# Side-chain swaps in a minibinder against a Sordariales lectin

The binder covers an exposed strand of a lectin from Sordariales, along with neighbouring loops and part of a short helix. This surface offers backbone hydrogen bonds, an aromatic ring and several charged side chains. No binding has been measured, and every structure and outcome here is a computer prediction.

Target: MTYTLQLRVINDTPDVIALVEQTCWSGAGTIWSATNDATQTHFPDTQIHQLQMDGSGSSGMLRFRASSSGTRFAVAVGVHNYKRWCDVQVDLADDQPLTRLHGAYYAEGDPKNAALWAQASEAAGTEAQSGRQVRVAFYKSEGERLLAVVTYA

Starting binder, 65 residues: MDLEKVKEFFKKYGLPYDDDEEVEDYVYEVLTNGVRYFYHEEPNGMKTIKYLTEEEYKELLEIIQ

A model of the two together, with the target as the first chain:
Amino acid sequence: MTYTLQLRVINDTPDVIALVEQTCWSGAGTIWSATNDATQTHFPDTQIHQLQMDGSGSSGMLRFRASSSGTRFAVAVGVHNYKRWCDVQVDLADDQPLTRLHGAYYAEGDPKNAALWAQASEAAGTEAQSGRQVRVAFYKSEGERLLAVVTYA
Amino acid sequence: MDLEKVKEFFKKYGLPYDDDEEVEDYVYEVLTNGVRYFYHEEPNGMKTIKYLTEEEYKELLEIIQ
């Protein structure tokens, strides 16, 4: 059975954020799609992404860069043991590829593995220099059709 | 074209393109079709797309020209 997750990204800052990296775990049917061109790198207000997941144990991550400040953050969303989970990482360095950040959630013994089992319906992180918060929260958190919203403020 | 510099460019994003033919194919797509992203799939099934920023795209063009 597939899960679908609509992820809305709302930028409530004066900066412009750009999608710079995305990852999908795992299986052929687990994939991000957007309502606009996947090669678009800048949006100032709101963008909508859809994650299709071909089963429990699937997840996706999106990484963004703020154009003026240059900070990078990422959000993770998925389904683990039939429940949604999410996480946020802020103040990311350029040399931390998303494949490694995403893989850490599934690596035995890695502290990030706990997020799969916490199965949180919300998570947040605060950028050290800007004081801005990245928050992800599920608004439809049950069943096979999920809705989550990221706010950057 | 300096294939080793292109490979070094990709390595900083965790994309170890160390096959000359694969690197040449990507360079061809950049030059011919203006591709500003690259895709990678790990043997474990992790799939990634990296979208180049304006600065990163300019850096890549300087390497391959």

At the start, the binder's second strand pairs with the target's Val20, Gln22 and Cys24. Each design makes one or two swaps in the template, meaning the best binder so far, and is compared with it.

## Design 1: glycine in place of Lys47, arginine in place of Glu56

What follows from these swaps in the binder's second strand and third helix?

Result: The design ranks far worse, and the model cannot place it reliably. In the template, Lys47 hydrogen-bonds to the backbone of the target's Cys24, Gly27 and Thr30, while Glu56 forms a salt bridge with the target's Arg72. Glycine may loosen the strand and arginine may repel Arg72, but their effects cannot be separated.

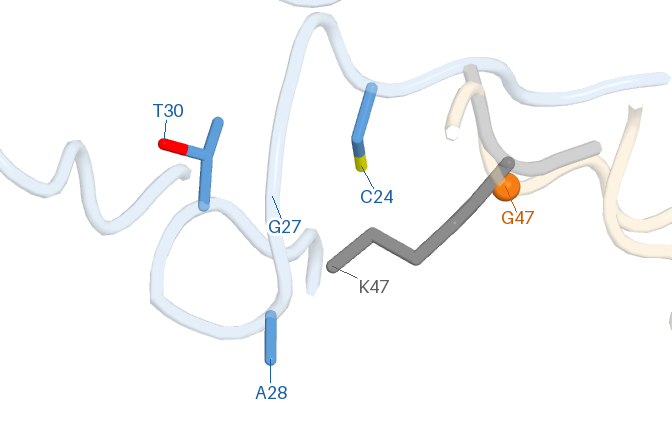
Glycine in place of Lys47 near the target's Cys24, Gly27, Ala28 and Thr30, with the old side chain gray, the new one orange and target residues blue. In every panel, a dashed line is a polar contact in that particular model; the text counts only contacts that most of the models share.

## Design 2: glycine in place of Asn44, serine in place of Tyr51

How do smaller residues fare in a loop and the second strand?

Result: A large predicted loss, with no dependable binding position. Asn44 normally rests against the target's Trp25. Tyr51 covers the target's Leu19, Val20, Gln22 and Thr39, and hydrogen-bonds to Val20 and Gln22. Both replacements offer less surface to bury, so either could be responsible.

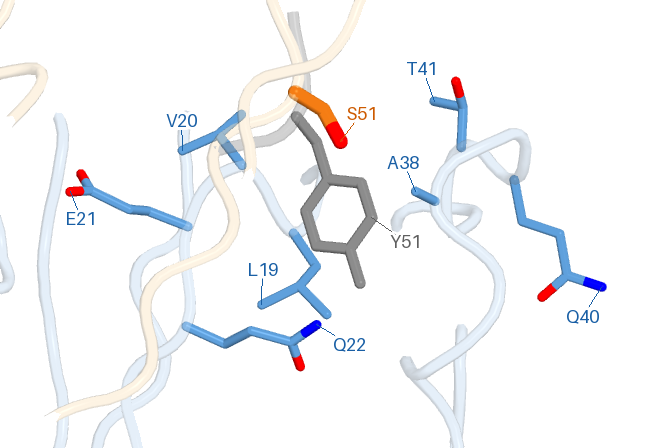
Serine in place of Tyr51, with target residues including Leu19, Val20, Glu21 and Gln22.

## Design 3: phenylalanine in place of Tyr37

Does removing a hydroxyl from the first strand matter?

Result: This design ranks better and becomes the template. Neither ring keeps steady contact with the target, so the contacts do not explain the gain.

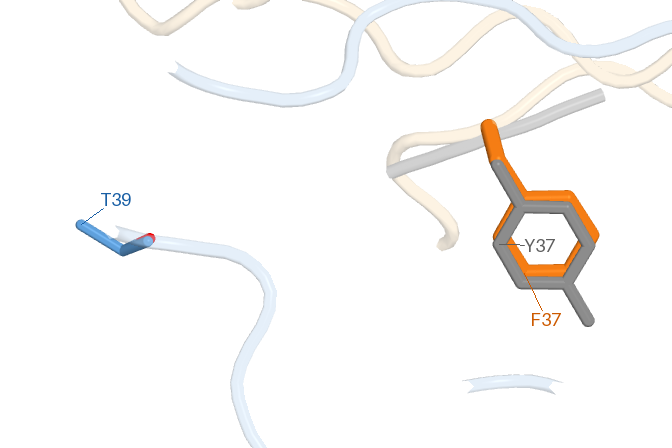
Phenylalanine in place of Tyr37, with the target's Thr39.

## Design 4: tryptophan in place of Tyr51, methionine in place of Thr53

What do larger side chains do in the second strand and the following loop?

Result: The binder is predicted to bind more tightly, and both swaps are carried forward. Trp51 keeps the backbone bond to the target's Val20 and gives up tyrosine's hydrogen bond to Gln22, but extends its coverage to Glu21 and Ala38. Met53 lies against the target's Val20 and Arg65, which threonine only grazes. The binder's Glu42 also meets the target's Thr99. Greater nonpolar burial is a plausible cause, though neither swap is tested alone.

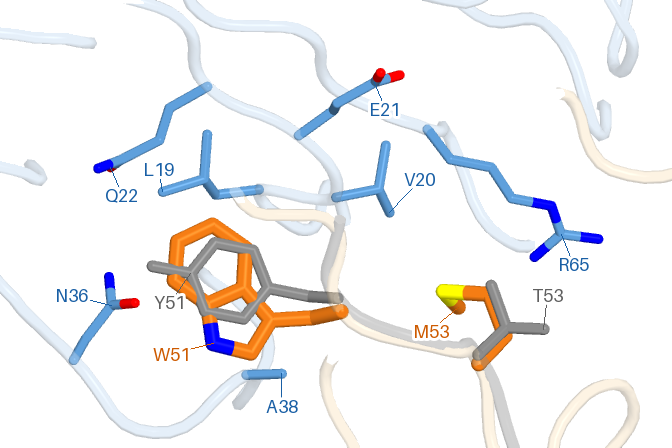
Tryptophan in place of Tyr51 and methionine in place of Thr53, with target residues including Leu19, Val20, Gln22, Ala38 and Arg65.

## Design 5: arginine in place of Asn44, aspartate in place of Glu55

How does the template respond to a positive loop residue and a shorter acid in the third helix?

Result: It ranks far worse. Arg44 only brushes the target's Trp25, where asparagine sits snugly, and Asp55 loses glutamate's faint contact with the target's Arg65. The binder shifts, and its Glu42 and Met46 leave the target's Thr99. Arginine may fit poorly here, although aspartate could contribute.

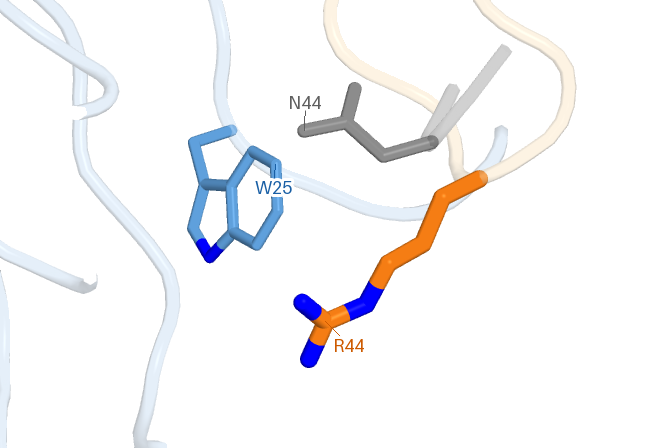
Arginine in place of Asn44, with the target's Trp25.

## Design 6: glutamate in place of Lys12

What does a charge reversal in the first helix do?

Result: The ranking is essentially unchanged, and the template stays. Both side chains merely skim the target's Asp94 and Asp95, perhaps too loosely for the reversal to count. A salt bridge appears between the binder's Lys50 and the target's Glu21 without a net gain.

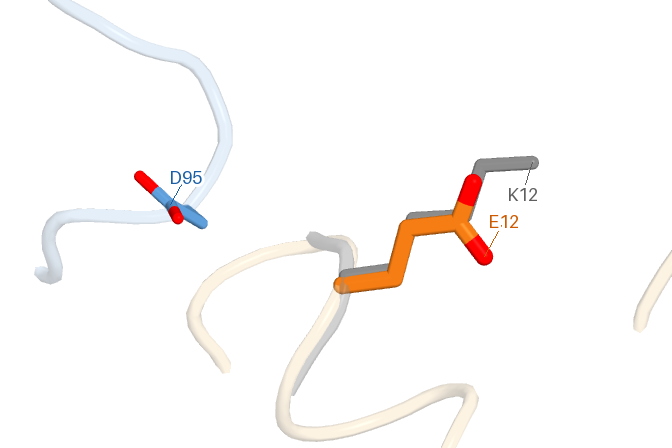
Glutamate in place of Lys12, with the target's Asp95.

## Design 7: proline in place of Gly14, aspartate in place of Glu56

How do a stiffer loop and a shorter acid in the third helix compare with the template?

Result: The pair brings a large predicted loss. Pro14 presses against the target's loop from Asp94 to Pro97, which glycine hardly reaches. Asp56 bridges to the target's Arg65 instead of Arg72, and the binder's Glu42 leaves the target's Thr99. Loop strain or the exchanged salt bridge might outweigh the added contact.

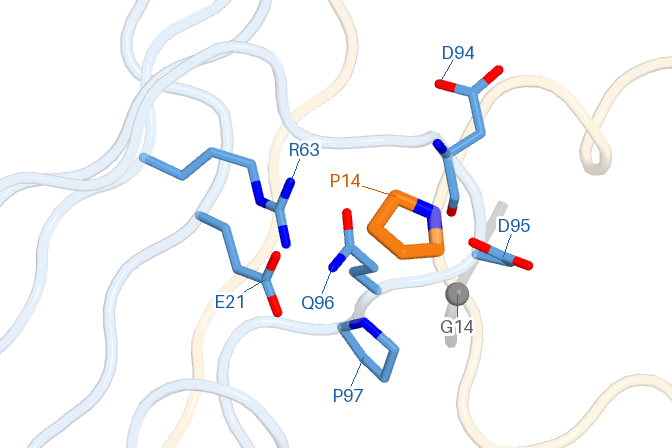
Proline in place of Gly14, with target residues including Asp94, Asp95, Gln96 and Pro97.

## Design 8: serine in place of Thr48

What happens when the second strand loses a methyl group?

Result: A predicted gain makes this the new template. Thr48 hydrogen-bonds to the backbone of the target's Gln22 and leans on Thr99, whereas serine touches both only lightly. Elsewhere, the binder's Glu42 gains a hydrogen bond to Thr99, and its Lys50 bridges to the target's Glu21. The smaller residue may let its neighbours settle more favorably.

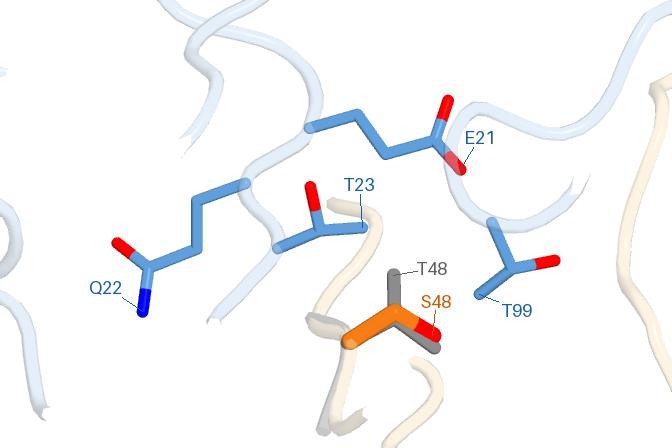
Serine in place of Thr48, with the target's Glu21, Gln22, Thr23 and Thr99.

## Design 9: isoleucine in place of Met46, tyrosine in place of Lys50

How does the second strand take a branched side chain and an aromatic one?

Result: This binder is predicted to bind much more weakly. Ile46 keeps methionine's contacts with the target's Trp25, Thr99 and His102, and adds Thr23. Tyr50 hydrogen-bonds to the target's Arg72 and removes a positive charge near Arg63, but cannot form lysine's salt bridge with Glu21. The missing bridge or isoleucine's shape could be at fault.

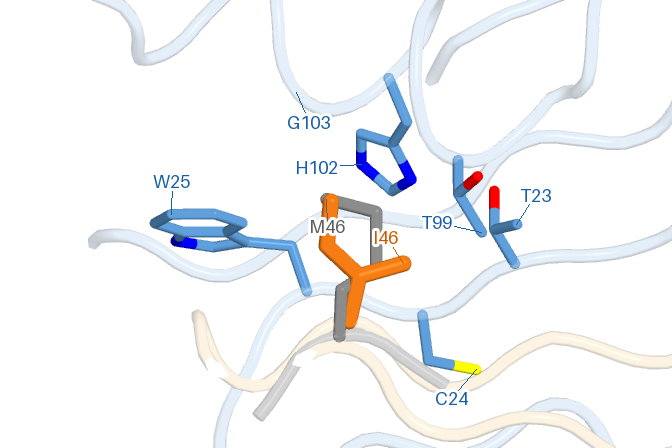
Isoleucine in place of Met46, with target residues including Thr23, Trp25, Thr99 and His102.

## Design 10: tyrosine in place of Asn44, leucine in place of Glu55

What comes of a ring in the loop and a nonpolar residue in the third helix?

Result: The design falls far below the template. Tyr44 does not keep asparagine's contact with the target's Trp25, and Leu55 loses the salt bridge that Glu55 now makes with the target's Arg65. The binder moves, breaking the links from its Glu42 to the target's Thr99 and from its Lys50 to the target's Glu21. As in design 5, a shift accompanies a bulkier residue 44, but again position 55 changes too.

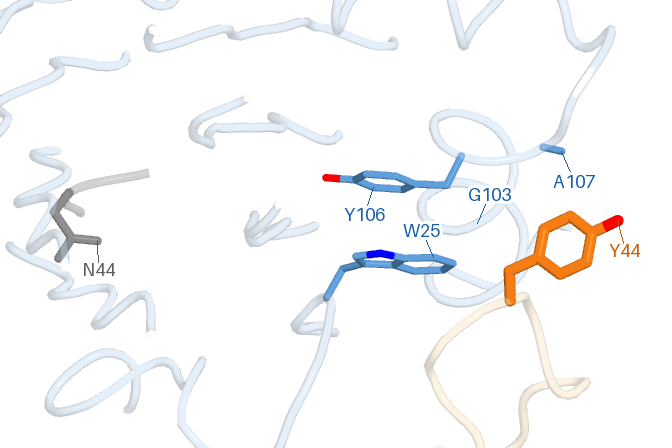
Tyrosine in place of Asn44, with the old binder laid onto the new pose and the target's Trp25, Gly103, Tyr106 and Ala107.

## Design 11: leucine in place of Ile49

Does the branching of this second-strand residue matter?

Result: The two rank about the same, so isoleucine stays. Leucine makes the same backbone bond and side-chain contact with the target's Gln22, suggesting that either nonpolar shape serves.

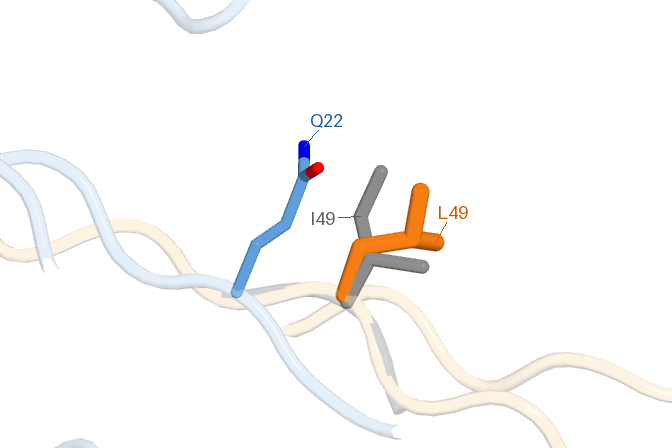
Leucine in place of Ile49, with the target's Gln22.

## Design 12: serine in place of Ile49

How does a small polar residue fare at the same position?

Result: Serine ranks far worse. It still pairs with and touches the target's Gln22, although the binder's Lys50 now lies near the like-charged Arg72 of the target. Since leucine is tolerated, nonpolar bulk probably matters here, perhaps by steadying the strand.

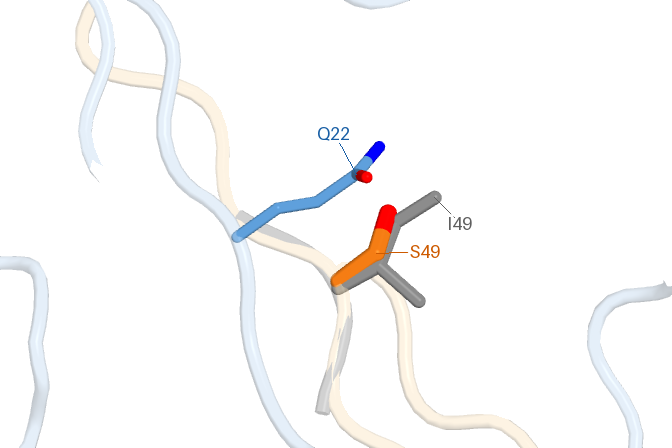
Serine in place of Ile49, with the target's Gln22.

## Design 13: threonine in place of Met46

What does a shorter side chain do early in the second strand?

Result: Predicted binding is weaker. Threonine reaches the target's Trp25 but loses Thr99 and His102. The binder's Glu42 hydrogen bond and Lys50 salt bridge also disappear. New contacts from its Phe37 to the target's Ala38 and Thr39, and from Trp51 to the target's Phe43, apparently do not compensate.

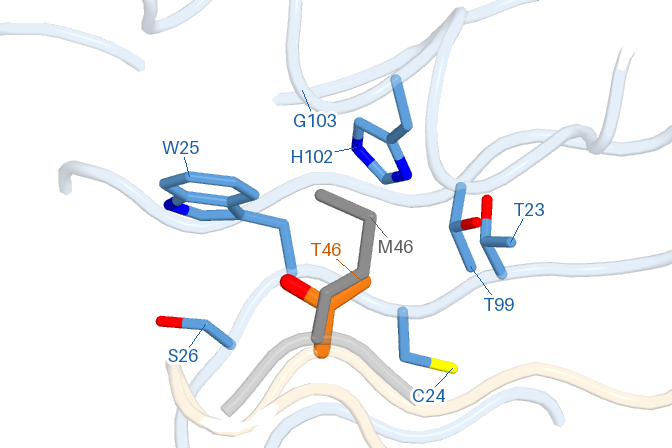
Threonine in place of Met46, with target residues including Trp25, Thr99 and His102.

## Design 14: arginine in place of Lys12

What is the effect of exchanging one positive residue for another in the first helix?

Result: The predicted loss is large. Like lysine, arginine scarcely meets the target's Asp94 and Asp95. The binder's Pro16 loses contact with the target's Pro97, and its Glu42 no longer rests against the target's Thr99. With glutamate tolerated here earlier, the local contacts offer no explanation.

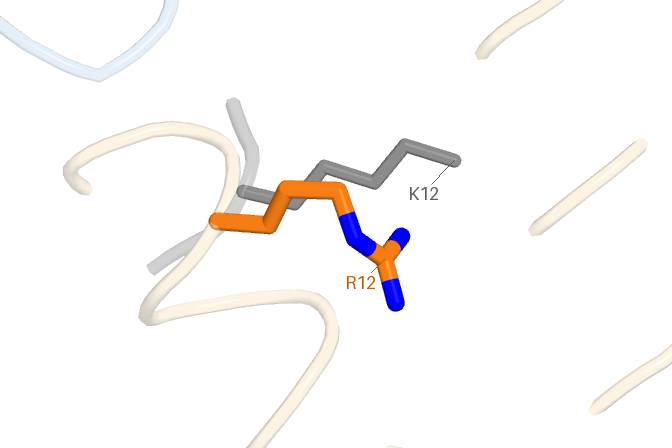
Arginine in place of Lys12, with no target residue close enough to draw.

## Design 15: valine in place of Glu55

How does a lone swap at this third-helix position fare?

Result: The ranking holds about level, and the template is retained. Valine makes no steady target contact, so the salt bridge to the target's Arg65 appears dispensable. This points toward position 44 in designs 5 and 10, without proving it.

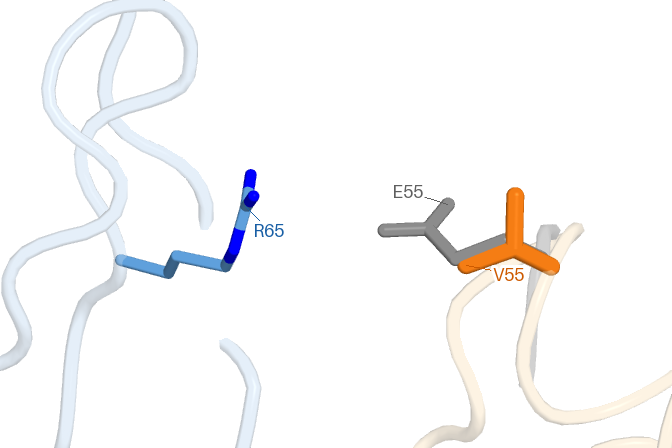
Valine in place of Glu55, with the target's Arg65.

## Design 16: glutamate in place of Met46

What happens when this strand position carries an acid of similar length?

Result: The design ranks far worse. Glutamate retains contact with the target's Trp25, Thr99 and His102 and even hydrogen-bonds to His102, while the binder's Glu42 loses its bond to Thr99. Partly burying a charge probably costs more than the new bond returns.

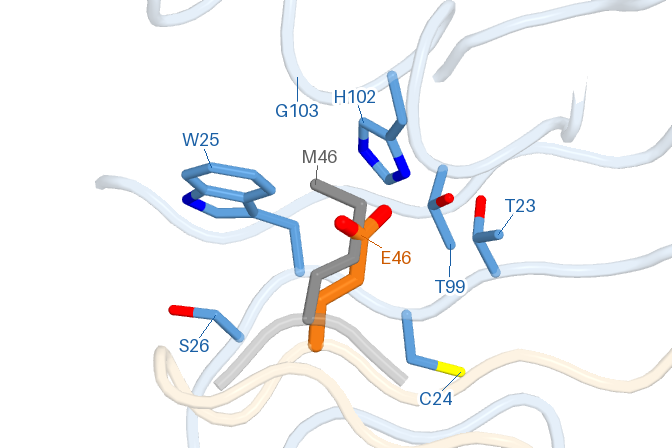
Glutamate in place of Met46, with target residues including Trp25, Thr99 and His102.

## Design 17: tyrosine in place of Glu42

How does a ring compare with an acid in the first strand?

Result: Much weaker binding is predicted. Tyrosine touches the target's Thr99 without glutamate's hydrogen bond. The binder's Pro16 also parts from the target's Pro97, and its Lys50 from the target's Glu21, suggesting that the ring disturbs the wider fit.

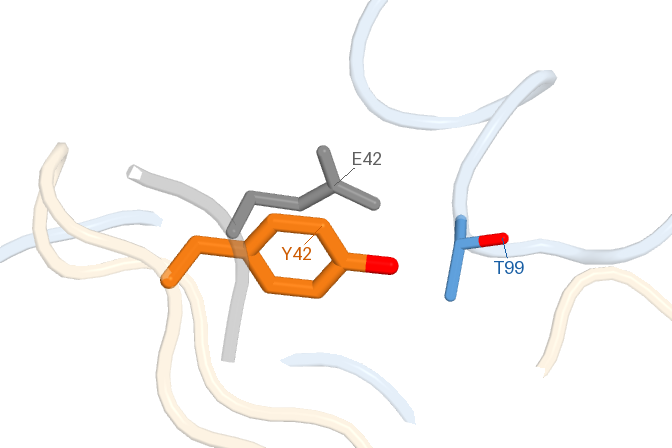
Tyrosine in place of Glu42, with the target's Thr99.

## Design 18: arginine in place of Tyr13, threonine in place of Glu55

What follows from these swaps in the first and third helices?

Result: Together they rank far worse. Tyr13 skims the target's Asp94 and Asp95, and arginine skims only Asp94. Thr55 loses the bridge to the target's Arg65, while the binder's Pro16 and Glu56 lose their target partners, Pro97 and Arg72. Because valine is tolerated at 55, Arg13 is the likelier cause, though it is not tested alone.

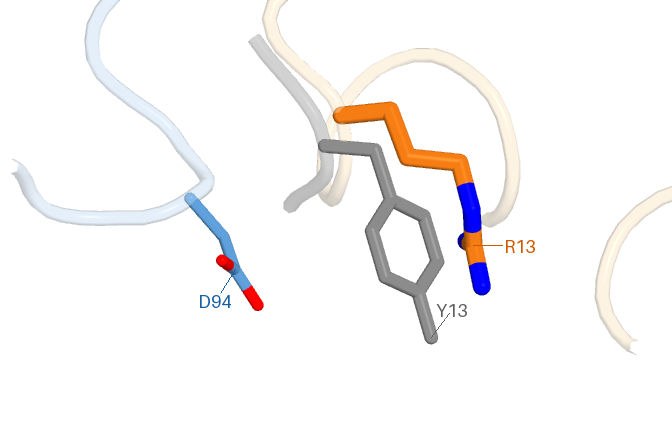
Arginine in place of Tyr13, with the target's Asp94.

## The best design and what the target wants

Design 8 is the best overall, ranking far better than the start, with a confidently predicted interface. It carries phenylalanine in place of Tyr37, serine in place of Thr48, tryptophan in place of Tyr51 and methionine in place of Thr53.

Final binder: MDLEKVKEFFKKYGLPYDDDEEVEDYVYEVLTNGVRFFYHEEPNGMKSIKWLMEEEYKELLEIIQ

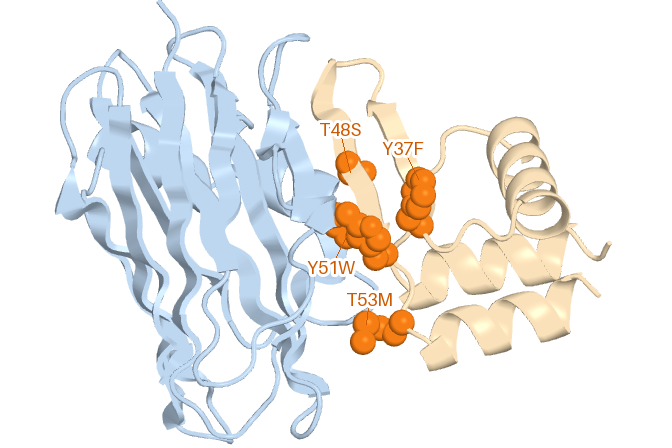
The final complex, with the target pale blue, the binder pale orange and side chains that differ from the start as orange spheres.

The predictions favor a binder strand paired, through Lys47, Ile49 and Trp51, with the target's Cys24, Gln22 and Val20. Along it, they favor long, uncharged Met46 against the target's Trp25, Thr99 and His102, small Ser48, and isoleucine or leucine at 49. Trp51 and Met53, favored as a pair, cover the area around the target's Val20.

Around this core, the best model has binder Glu42 bonded to target Thr99, binder Asn44 against target Trp25, and salt bridges from binder Lys50 and Glu56 to target Glu21 and Arg72, respectively. Evidence for the last three binder positions comes only from paired swaps. Glu55's bridge appears optional.

The predictions disfavor threonine or glutamate at binder position 46, serine at 49, tyrosine at 42 and arginine at 12, and more tentatively, bulky residues at 44. Added contacts alone are a poor guide, since several designs gain some and still rank worse.